Researcher: The surface in question is a strand flanked by helices on an endonuclease domain-containing protein from Brevundimonas, and a helical 94-residue minibinder covers it.

Target sequence: MSLPEVLLWGCLRRGGLQGLKFRRQHAIGSYILDFYCASARLAVEVDGEFHGDADQARHDLVRTHWLSEQGIQVLRIAARDVLDEKTRPDVLDAIVHAAAPSTPPGSPSPTNGGG

Starting binder: GRRRRRRAIVREFIRELRQLKYVRVRNFYNQGYYQTRRFFRRLEQAGRLDGAGLEEFARAVRRYFRRAGREFVREFLDQARQLARRYARRLRRQ

Modeller: All structures and binding effects here are computed, not measured. The binder's first helix crosses the target strand at Q73 to R76 and reaches target acids D81, D90 and D93. Its second helix meets target L61, H65 and S68.

Researcher: With that design as the baseline, what do binder mutations R24->S, N27->T and Q79->L do?

Modeller: They are predicted to impair binding greatly. N27 packs against target Q73 and hydrogen-bonds to the V74 backbone, whereas T27 only grazes them. L79 loses glutamine's hydrogen bonds to target H65 and S68, and position 24 stays marginal. The binder shifts, plausibly for want of those polar anchors.

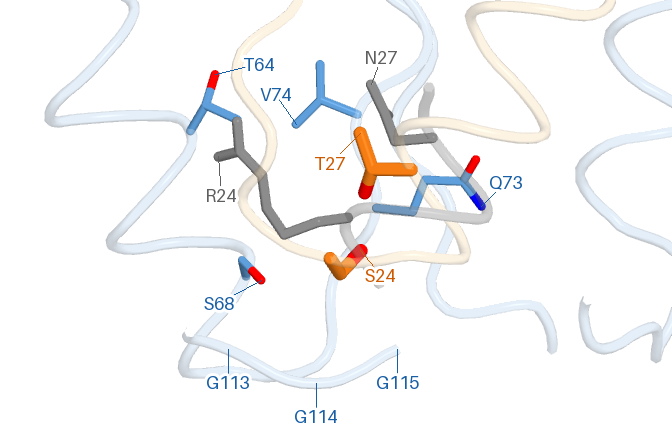
N27->T and R24->S near target S68, Q73 and V74, with old side chains gray, new ones orange and target residues blue. The close-ups each come from a single predicted structure, whose polar contacts are dashed; some don't hold up in repeat predictions, and the text doesn't count them.

Researcher: What about Y34->N with R38->Y?

Modeller: The calculation strongly disfavors this mutant and finds no reliable placement for it. Y34 rests on target I77 and A94 and hydrogen-bonds to D81 and the A78 backbone, while R38 forms a salt bridge with D81. Asparagine probably lacks the reach, and tyrosine lacks the charge.

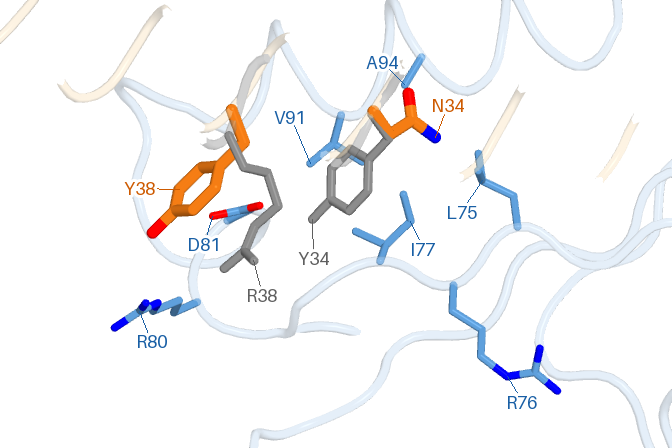
Y34->N and R38->Y, overlaid on the baseline pose, near target I77, D81 and A94.

Researcher: And R24->I with R41->K?

Modeller: That pair is far inferior by the score. K41 keeps arginine's packing on target T87 and its salt bridge with D90, and I24 gives up only glancing contacts with T64, H65 and S68. These small differences don't explain the drop.

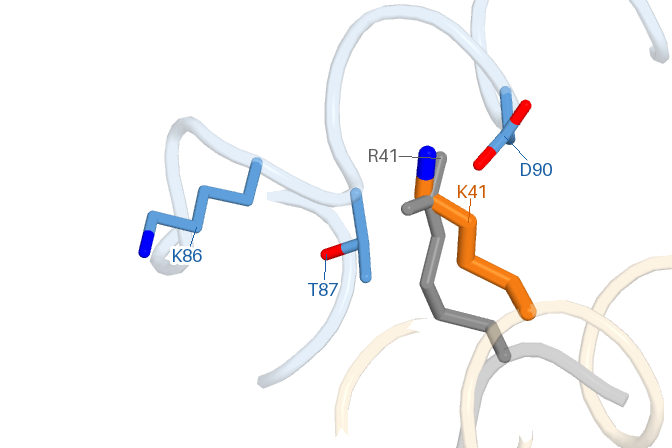
R41->K beside target K86, T87 and D90.

Researcher: How do R26->N and Q79->H fare?

Modeller: They are expected to enhance affinity, and both enter the baseline. N26 still packs on target Q73 but trades hydrogen bonds to the A40 and A98 backbones for one to S102. H79 keeps contact with target H65 and exchanges glutamine's hydrogen bonds for packing and a hydrogen bond with E69. Binder Q19 and R86 also engage E69, and binder D78 bonds to H65. This richer polar network may be the benefit, though neither mutation is tested alone.

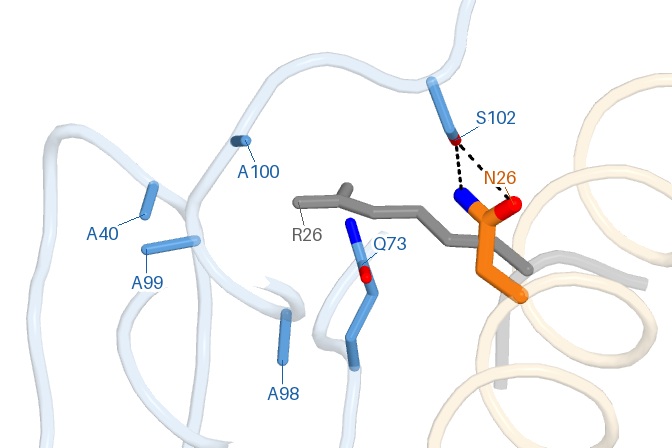
R26->N among target A40, Q73, A98 and S102.

Researcher: What happens with Y34->V and H79->Y?

Modeller: Predicted binding is severely impaired, with no dependable pose. Valine cannot supply Y34's hydrogen bonds or its broad ring against target I77 and A94. Tyrosine may also be too long for histidine's place beside target H65 and E69.

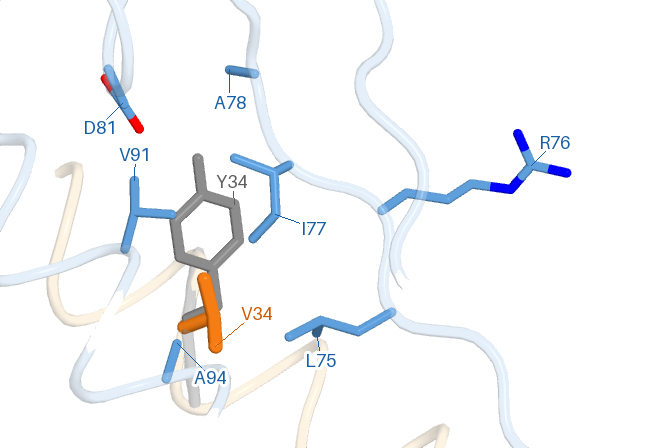
Y34->V, overlaid on the baseline pose, near target I77, D81 and A94.

Researcher: And L20->V, L43->I and R89->A?

Modeller: The calculation favors them, so all three join the baseline. L20 only brushes target S68, while the compact V20 packs against S68 and E69. Positions 43 and 89 make no lasting target contact before or after. Elsewhere, binder Y33 gains packing on target A94, and binder R42 no longer sits near the positive target R80. A snugger fit is plausible, but the credit cannot be divided.

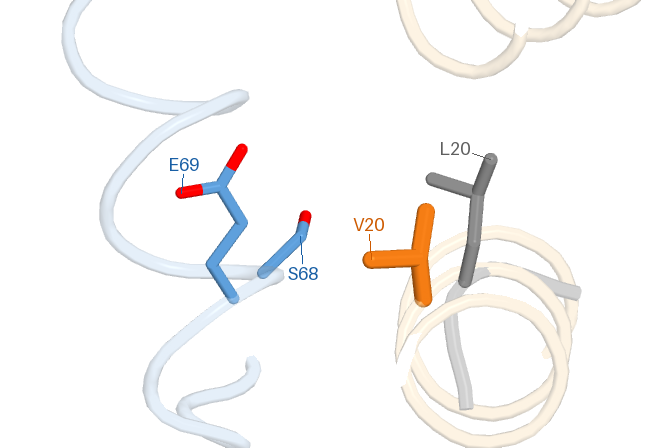
L20->V beside target S68 and E69.

Researcher: What do Q19->L and R38->K do?

Modeller: Predicted affinity is essentially unchanged, and the baseline stays. L19 retains packing on target G71 but loses the hydrogen bond to the E69 backbone. K38 preserves the salt bridge to target D81 without arginine's closeness to R80. The effects may cancel, or both may be small.

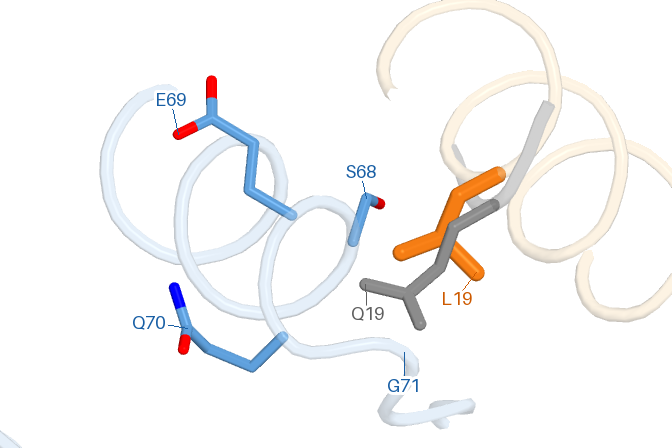
Q19->L beside target E69, Q70 and G71.

Researcher: How about N27->L, Q31->Y and R38->I?

Modeller: These are expected to reduce affinity sharply. L27 loses asparagine's hold on target Q73 and V74. Y31 merely skims L75 and R76, where glutamine bonds to the R76 backbone. I38 packs on target D81 and T87 but cannot form a salt bridge. The binder moves, suggesting that these polar groups help hold it in register.

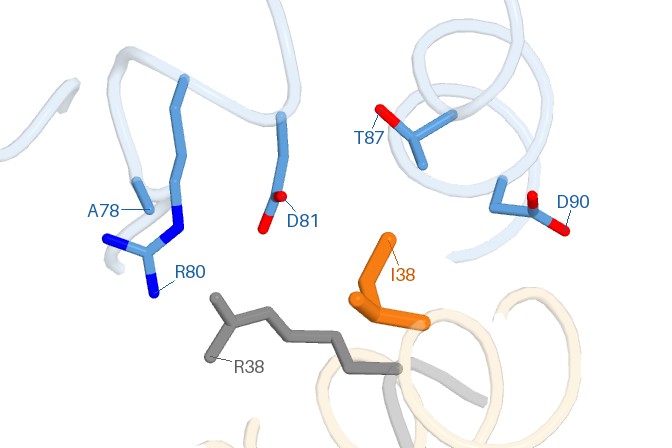
R38->I near target R80, D81 and T87.

Researcher: What of E16->K with Y29->L?

Modeller: The score is about level, so neither is kept. K16 replaces a like-charge approach to target E69 with packing and a hydrogen bond to its backbone, while position 29 stays off the target. However, binder Q19 loses its own bond to E69 and N26 lets go of target Q73, perhaps offsetting any gain.

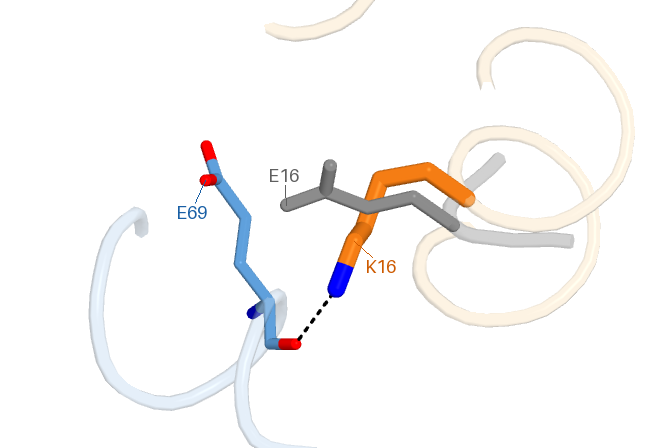
E16->K beside target E69.

Researcher: And V20->Y with Y34->F?

Modeller: This mutant is heavily disfavored by the calculation, and its placement is uncertain. Phenylalanine keeps the ring but lacks the hydroxyl for hydrogen bonding near target A78 and D81. Tyrosine at 20 could also crowd target S68 and E69, so the hydroxyl's importance isn't isolated.

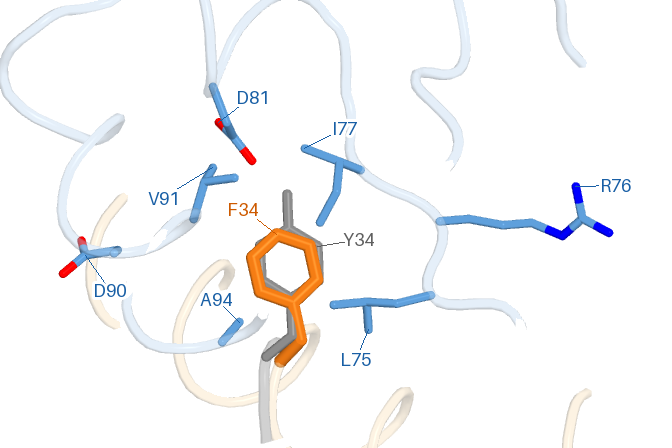
Y34->F among target I77, D81, V91 and A94.

Researcher: What comes of E16->Y and E75->G?

Modeller: A large fall in affinity is expected, and no convincing complex emerges. Y16 removes a negative charge near target E69 but adds bulk. Glycine removes the side chain that packs on target L61 and may loosen the binder's second helix.

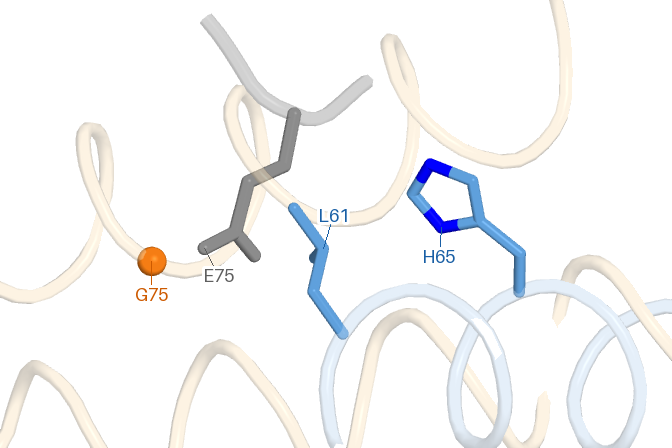
E75->G, overlaid on the baseline pose, near target L61 and H65.

Researcher: How does Y29->E with L83->I compare?

Modeller: It is much inferior by the score. Y29 has no stable target contact and L83 only brushes target E69. Afterwards, E29 grazes target H97 and I83 is out of contact. The binder repositions, reaching target D47 while Q19 leaves E69 and G71. The mutated residues' own contacts don't account for that.

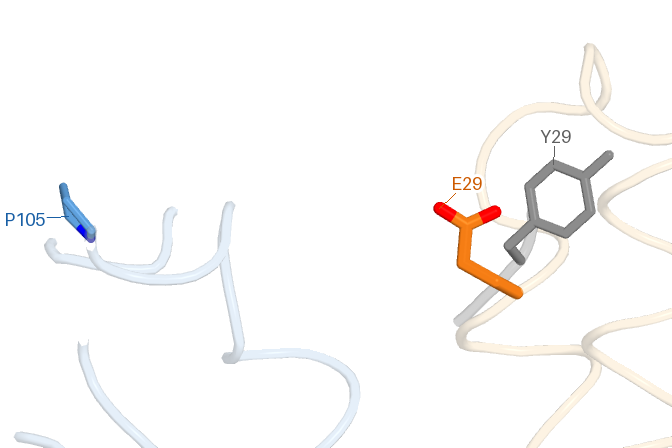
Y29->E near target P105.

Researcher: What about Q19->R, E56->L and E71->R?

Modeller: They make little difference to predicted binding and aren't carried forward. R19 reproduces glutamine's bond to the target E69 backbone and its packing on G71. Binder positions 56 and 71 remain away from the interface, which fits the neutral result.

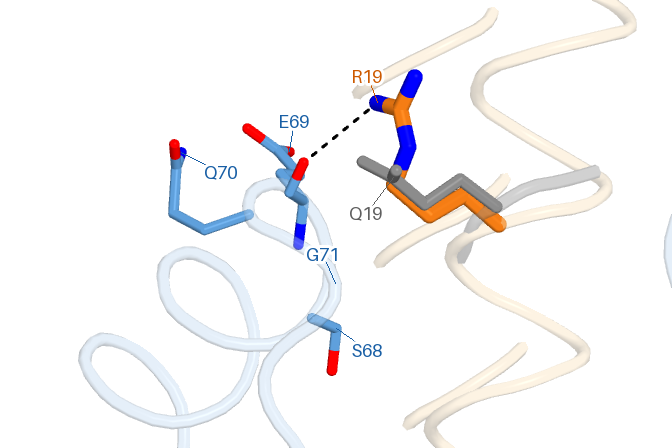
Q19->R beside target E69, Q70 and G71.

Researcher: And E16->R with R41->K?

Modeller: Binding is predicted to suffer badly, with no trustworthy pose. On charge alone, R16 should suit target E69 and K41 should still pair with D90. Both mutants containing K41 fare poorly, hinting that arginine's longer, broader group matters, but each carries another mutation.

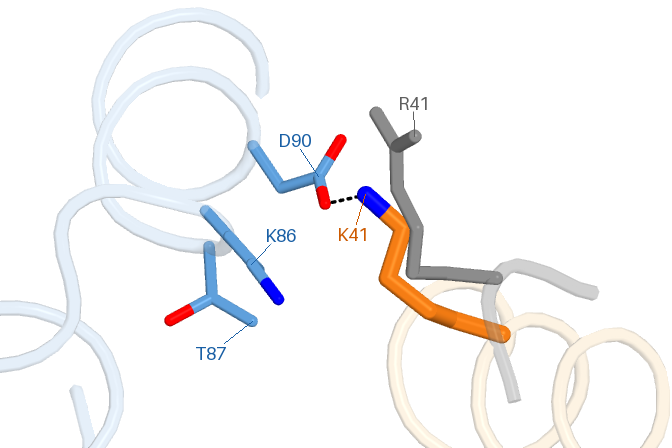
R41->K next to target T87 and D90.

Researcher: What do Y33->T, Y34->R and R37->H give?

Modeller: The calculation disfavors them by a wide margin and cannot place the binder reliably. Y33 bonds to target D93 and packs on A94 and H97, Y34 covers I77, and R37 forms salt bridges with D90 and D93. Removing both rings and substituting a shorter, mostly neutral histidine probably dismantles this patch.

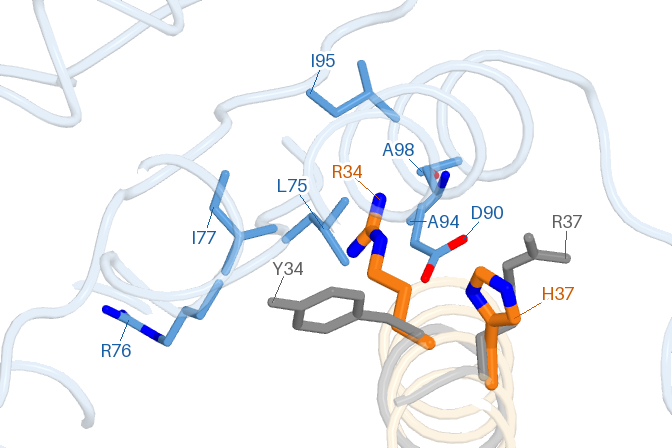
Y34->R and R37->H, overlaid on the baseline pose, near target I77, D90 and A94.

Researcher: How about Q31->N with Q45->E?

Modeller: Expected affinity drops steeply, and the pose is unresolved. Asparagine keeps the amide but is one carbon shorter, so it may miss the target R76 backbone. Q45 only skims target K86 and T87, though a new negative charge could be unwelcome near the target's acids.

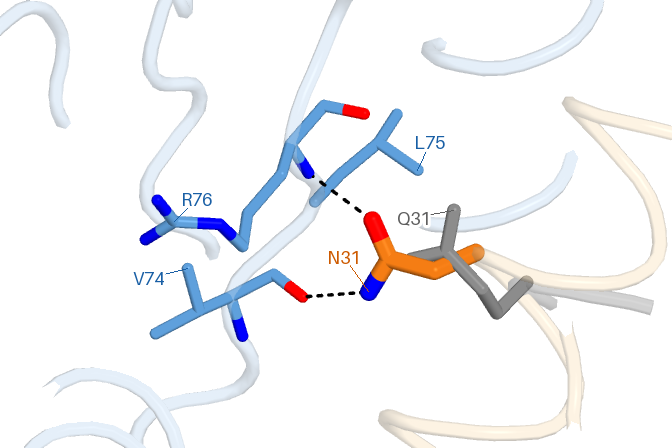
Q31->N beside target V74, L75 and R76.

Researcher: And E16->K with V20->P?

Modeller: This pair is predicted to impair binding severely. The binder shifts, V20's packing on target S68 and E69 disappears, and K16 holds no contact either. Since K16 is tolerated alongside L29, proline is the likelier cause: it lacks the backbone NH that a helix needs.

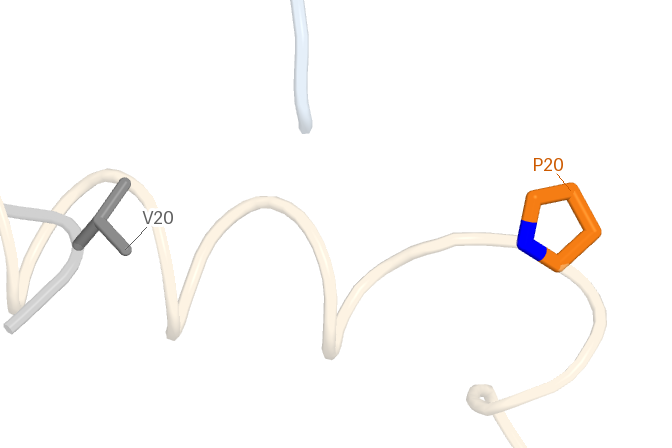
V20->P, with the old binder overlaid on the new pose.

Researcher: Which design is best overall?

Modeller: The one carrying L20->V, R26->N, L43->I, Q79->H and R89->A. It is far superior to the start by the score, and its interface is confidently predicted.

Final binder: GRRRRRRAIVREFIRELRQVKYVRVNNFYNQGYYQTRRFFRRIEQAGRLDGAGLEEFARAVRRYFRRAGREFVREFLDHARQLARRYAARLRRQ

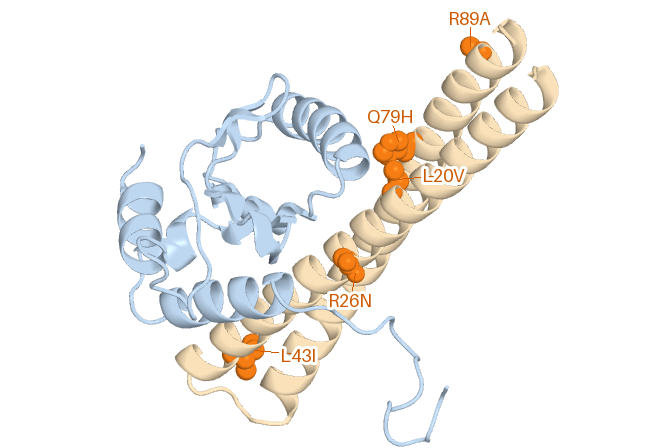
The final complex, with the target pale blue, the binder pale orange and changed side chains as orange spheres.

Researcher: So what does this target want from a binder?

Modeller: The predictions favor binder amides at N26, N27, N30 and Q31 along the target strand, with N27 and Q31 reaching its backbone. They favor tyrosines at 33 and 34, combining ring packing around target I77, A94 and H97 with hydrogen bonds. Positive side chains at 37, 38 and 41 meet target D81, D90 and D93; lysine appears acceptable at 38, while arginine is safer at 41. Around target H65 to E69, compact V20 and hydrogen-bonding H79 are preferred, supported by D78 and R86, with E75 against target L61. Position 19 is more forgiving.

The calculations argue against replacing Y34, shortening or removing the amides at 27 and 31, putting bulk or proline at 20, and putting glycine at 75. Because every mutant combines changes, these preferences for individual positions remain inferences.